Interviewer: The target is a DUF397 domain-containing protein from Streptomyces: MTPANDWQKSSYCGTGESCIHLAPAPQGAVRLTESSDPSGTVLTLAPATWRAWRRAIGDGRLPRPDAEPGPGGRLLLRSPDDQGLVVTTTTAQWEAFAAGVRDGEFDRPAG

The starting design is an antibody Fv: VH: QITLKESGPTLVKPTQTLTLTCTFSGFSKDVVFVQDSWIRQPPGKALEWLALILLSGFSKNNPSLKSRLTVTKDTSKNQVVLTMTNMDPVDTATYYCARLEELIQKEYWGQGTLVTVSS VL: DIQMTQSPSSLSTSVGDRVTITCRASQGIDNELAWYQQKPGKAPKLLIYETSKLQSGVASRFSGSGSGTDFTFTISSLQPEDVATYFCQQYDSSPFTFGQGTKLEIK

Predicted structure:
């Protein structure tokens, strides 16, 4: 469930599923969260970090070291712009998000 | 035993279409976040990246060869297929397939297959 | 396309010597740089990724350093089995491009 900020999920992720969501942040940054994470953790990705993520994803790569394996086959997402915060996701949630990135769904700052 | 094996013709005439198949064996069915690639090496020359494909079917080709290359994946057969149209003698090379398991940063290569393009 | 220029193109040295090979990118590639070893008739083998991280099972005498456009590969003490051609590769952006290679031989 997307909170009150203009959170956007990939069209590849179903409405009833846990999804990665993005929202715009000031000065070209983005915020990222995962809707089933009980912590409610929100990562901030500075513009340079978000560009690096989009480039890696666009080339079929994980944005390392920001995305790395976690317990139970999960994927841990961190940001160099938000020390100590971790968003945990699954392969399926990540793949749906990545497909949206590749289709340009997150290229414009819109709500 | 983890293996990758390239298969297909070793001799092709100019203008013909090359089809190479990479067959993956011994990988866990639970492996995720893999990147499968085709790379070639002309005799005595540098390696050239040709294309990649993900488990999702997302693919990307070297733009210098984009209109000539198609890469597809058949997950049920554990195969990745490279198709390259309008072959020319300059395309003579050893063709490799490779798999990167991104979560563990482990990269596996096939033995390569030499494809000669000549009349 | 990002061009990768290796130096030297060939090198002959003695067992036990320190070996240094450099790689320069035509534009910044951050730390997205790999080093490969290729022996005659064999496929390349990944040694180092992310500039300095060893792939599992790779001997600790191999190392890498650098950032941006200038990168260095080092063998701290050359062994007979290290005779091979070494390539750098950038994977910052597609097409992922390789250096022309450095052929390493023992005197």

How does it sit?

Designer: All structures and binding effects here are predictions from modelled interfaces, not measurements. Numbering runs sequentially along each chain, without an antibody scheme.

The heavy chain covers the target loop around G60 and L62, with heavy F33 against L62, L75, T91 and W94. The light chain supplies complementary charge: its E32, E50 and D92 pair with target R61, R64 and R55, respectively.

Interviewer: In CDR-H2, heavy L54 rests on target G60. Would L54→F make the binder better?

Designer: Probably not; it looks far worse. No reliable pose emerges, so I can only suspect that the ring is too bulky so near the target's backbone. Leucine stays.

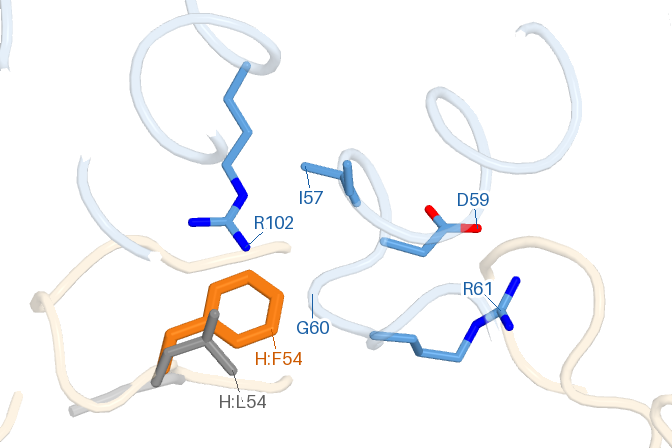
Heavy L54→F laid onto the earlier pose, with the old side chain gray, the new one orange, and target residues including G60 and R102 blue. Each close-up shows one of several predicted models, with close polar atoms joined by dashes; the discussion ignores those that don't recur across predictions.

Interviewer: Heavy E102, in CDR-H3, touches target R61 and L62 and hydrogen-bonds to the L62 backbone. Does E102→R give the target a stronger partner?

Designer: No, a much weaker one is predicted, and its placement is uncertain. A positive charge near target R61 and R64 is plausibly repelled.

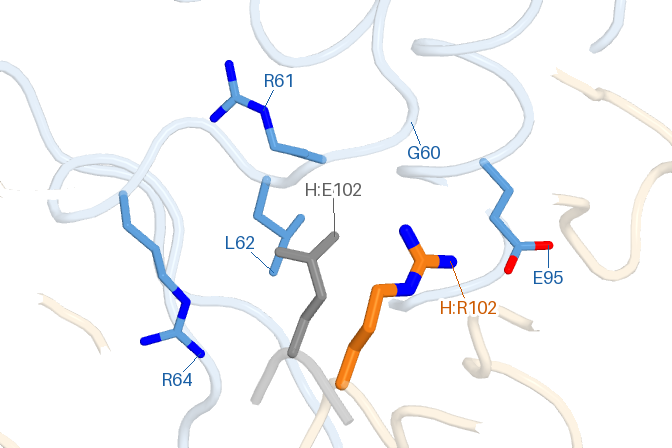
Heavy E102→R, with target R61, L62 and R64.

Interviewer: Heavy K60, in CDR-H2, forms a salt bridge with target D59 and a hydrogen bond to the G58 backbone. Rate K60→N: helps, hurts, or neutral?

Designer: It helps in the prediction, making this the current lead. Asparagine lies against D59 and bonds to its backbone, so a shorter polar group may fit better. Elsewhere, heavy F33, S56 and L103 gain contact with target P69, E95 and G70, respectively. Heavy Q35 and E102 lose their bonds to the target backbone, and E102 its packing against R61.

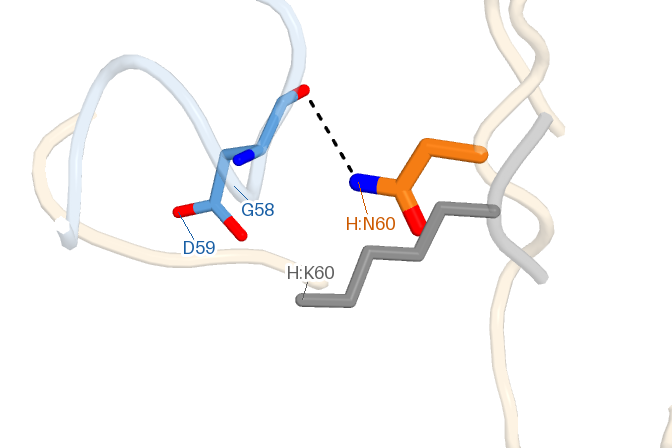
Heavy K60→N, with target G58 and D59.

Interviewer: Back to heavy L54, over target G60. Would L54→I improve things?

Designer: Probably not; it looks unchanged, so leucine remains. Isoleucine only grazes target G60, E95 and R102, while heavy N60 adds a hydrogen bond to D59. Matching leucine's size may make it more tolerable than phenylalanine.

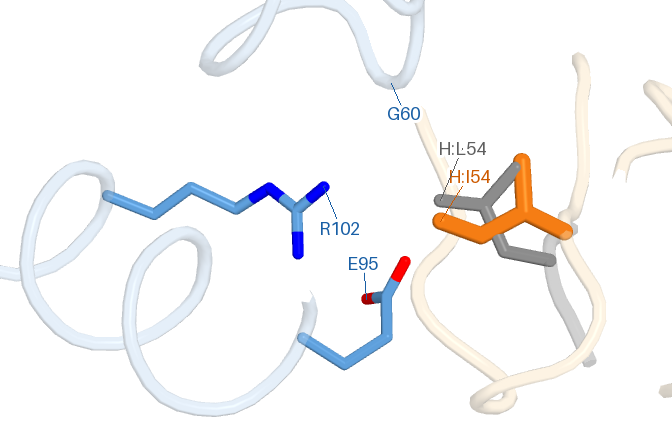
Heavy L54→I, with target G60, E95 and R102.

Interviewer: Heavy L103, in CDR-H3, leans on target P69 and G70. Could L103→D make a stronger partner than the current lead?

Designer: No, an equivalent one is expected, and it isn't kept. Aspartate still touches P69, which suggests this spot doesn't require a hydrophobic side chain.

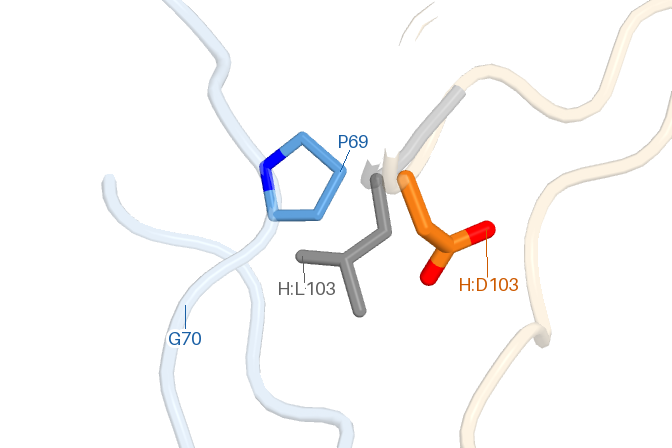
Heavy L103→D, with target P69 and G70.

Interviewer: Light D92, in CDR-L3, has a salt bridge to target R55, and its backbone bonds to R61. How do you rate D92→F?

Designer: It is predicted to help, and joins heavy N60 in the current lead. The ring lies against R55, and the backbone now bonds to both arginines, although heavy S56 leaves target E95. Aromatic rings pack well against arginine, which may more than repay the lost salt bridge.

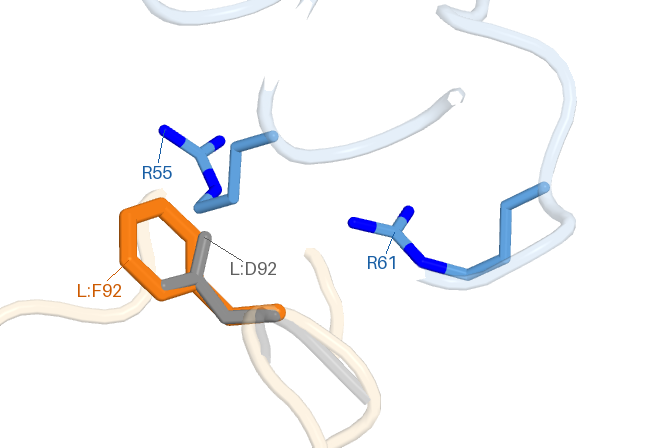
Light D92→F, with target R55 and R61.

Interviewer: Heavy F58, in CDR-H2, covers target G60 and R102. Would F58→L make the binder better?

Designer: Probably not; it looks far worse. There is no dependable pose to inspect, but leucine may lack the flat face that suits glycine and arginine.

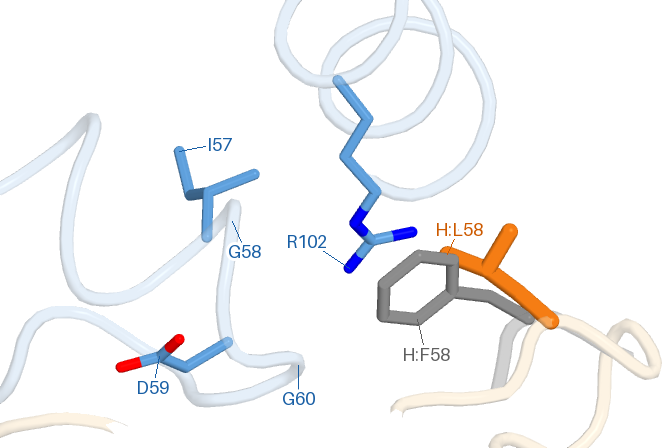
Heavy F58→L laid onto the earlier pose, with target G58, G60 and R102.

Interviewer: Heavy Q35, in CDR-H1, now only brushes target G60 and R61. Does Q35→L offer a stronger partner?

Designer: No, a comparable one by prediction, so glutamine stays. Leucine makes equally faint contact, probably too little for its chemistry to matter much.

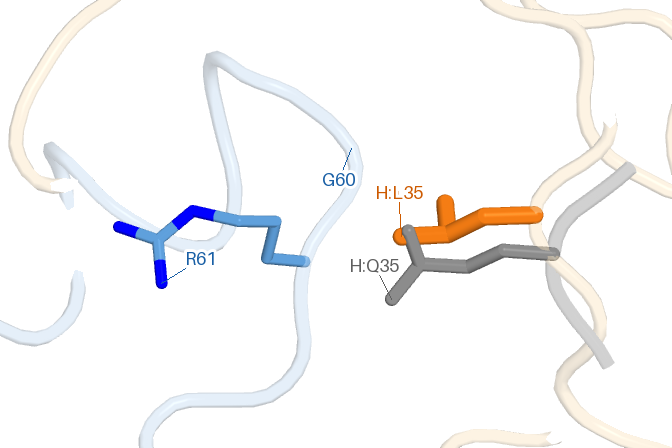
Heavy Q35→L, with target G60 and R61.

Interviewer: Take heavy F58 again, against target G60 and R102. Is F58→R helpful, harmful or neutral?

Designer: Very harmful, as modelled, with no trustworthy placement. The likely trouble is losing the ring, perhaps compounded by a positive charge near target R102.

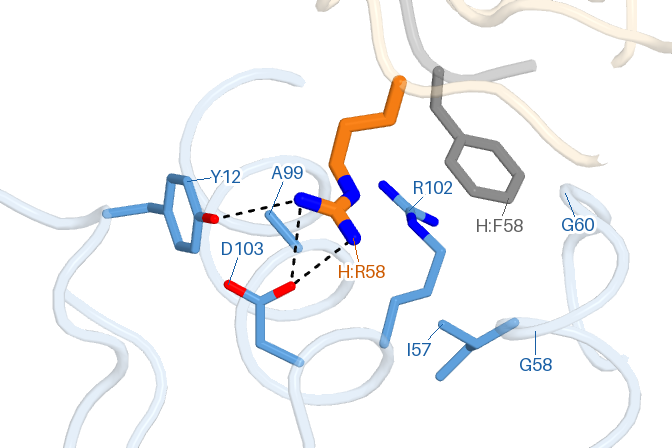
Heavy F58→R, with target G60, R102 and D103.

Interviewer: Light Y91, in CDR-L3, hydrogen-bonds through its backbone to target R61. Would Y91→R be an improvement?

Designer: Probably not; it looks about level and isn't adopted. Arginine keeps the same bond, presumably because a backbone contact depends little on the side chain.

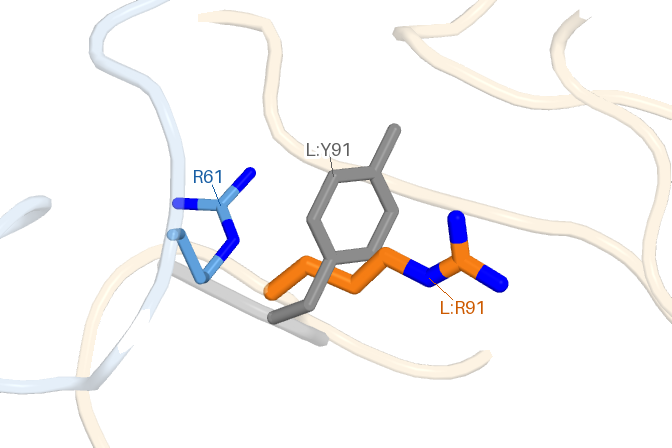
Light Y91→R, with target R61.

Interviewer: Does heavy F58→Y, adding a hydroxyl to the ring over target G60 and R102, give a stronger partner?

Designer: No, a weaker one is predicted, though the drop is smaller than with leucine or arginine. Tyrosine keeps both contacts, touches target G58 and bonds to its backbone. Those contacts don't explain the loss; partly burying the hydroxyl might cost more than its bond returns.

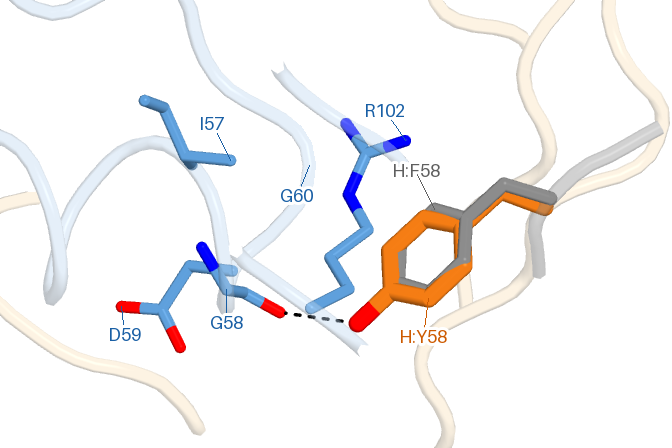
Heavy F58→Y, with target G58, G60 and R102.

Interviewer: Light F96, in CDR-L3, sits against target D59 and R61. What is your rating of F96→R?

Designer: It hurts predicted binding. Arginine forms a salt bridge with D59 but comes close to positive R61, and light S94 loses a hydrogen bond to D59. Repulsion and lost packing probably outweigh the new pairing.

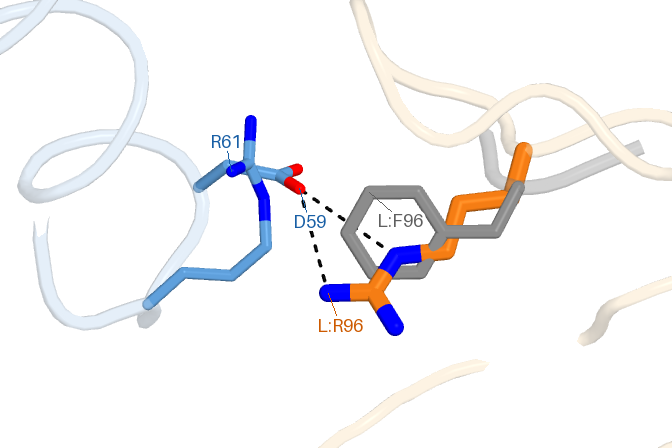
Light F96→R, with target D59 and R61.

Interviewer: Heavy E102 now rests on target L62. Would E102→I make the binder better?

Designer: Probably not; it looks worse. Isoleucine still meets L62, but heavy F33 trades target P69 for E95, and heavy L103 trades G70 for G73 and T91. Together with the arginine result, this suggests negative charge is useful beside the target's basic loop.

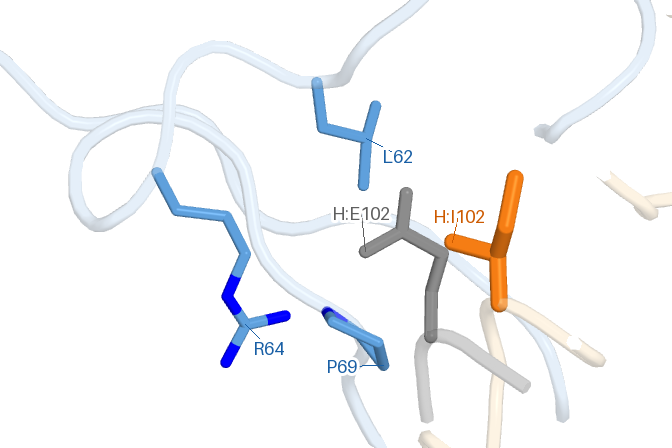
Heavy E102→I, with target L62, R64 and P69.

Interviewer: Light S93, in CDR-L3, hardly reaches target R55 and D59. Does S93→Q yield a stronger partner?

Designer: No, a similar one is expected, so serine remains. Glutamine is longer yet engages them no further, which suggests a peripheral position.

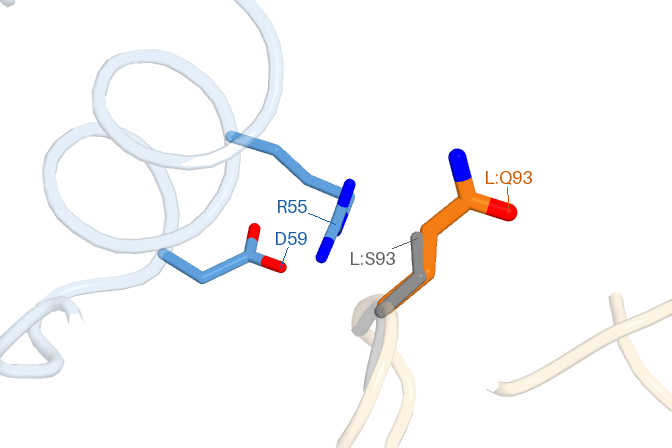
Light S93→Q, with target R55 and D59.

Interviewer: Heavy Q105, in CDR-H3, lies against target R64. Rate Q105→W: helps, hurts, or neutral?

Designer: Neutral in the prediction, and not carried forward. Tryptophan keeps that contact, and the backbone of heavy E102 gains a bond to R64. However, heavy F33, N60 and L103 each lose some packing, so the changes may cancel.

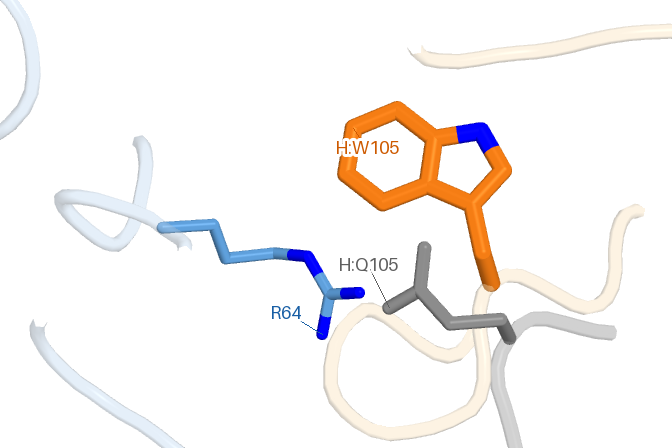
Heavy Q105→W, with target R64.

Interviewer: Which design comes out best overall?

Designer: The one carrying heavy K60→N and light D92→F. It is predicted to be far better than the start, with a confidently modelled interface: VH: QITLKESGPTLVKPTQTLTLTCTFSGFSKDVVFVQDSWIRQPPGKALEWLALILLSGFSNNNPSLKSRLTVTKDTSKNQVVLTMTNMDPVDTATYYCARLEELIQKEYWGQGTLVTVSS VL: DIQMTQSPSSLSTSVGDRVTITCRASQGIDNELAWYQQKPGKAPKLLIYETSKLQSGVASRFSGSGSGTDFTFTISSLQPEDVATYFCQQYFSSPFTFGQGTKLEIK

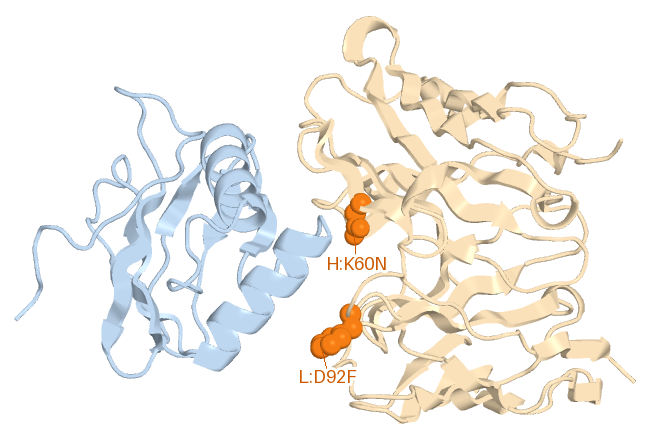
The whole final complex, with the target pale blue, the binder pale orange, and heavy N60 and light F92 as orange spheres.

Interviewer: What does this target want from a binder?

Designer: The predictions favor a close fit around target R55 through R64. On the heavy chain, that means phenylalanine at 58 over target G60 and R102, a leucine-sized side chain at 54, asparagine at 60 against target D59, and glutamate at 102. Heavy F33 covers the hydrophobic patch of target L62, P69 and L75, though no round tests it.

On the light chain, they favor phenylalanines at 92 and 96 against target R55 and R61, with backbone bonds from light 91 and 92. Light E32 and E50 pair with target R61 and R64, and light S94 bonds to D59, also untested.

They disfavor replacing heavy F58, even with tyrosine, putting a bulky ring at heavy 54, removing the acid at heavy 102, and pointing positive side chains at the target's arginines. The edits at heavy 35, 103 and 105 and light 91 and 93 make little difference. A salt bridge alone is a poor guide here: at heavy 60 and light 92 and 96, the predictions prefer a neutral side chain that packs well.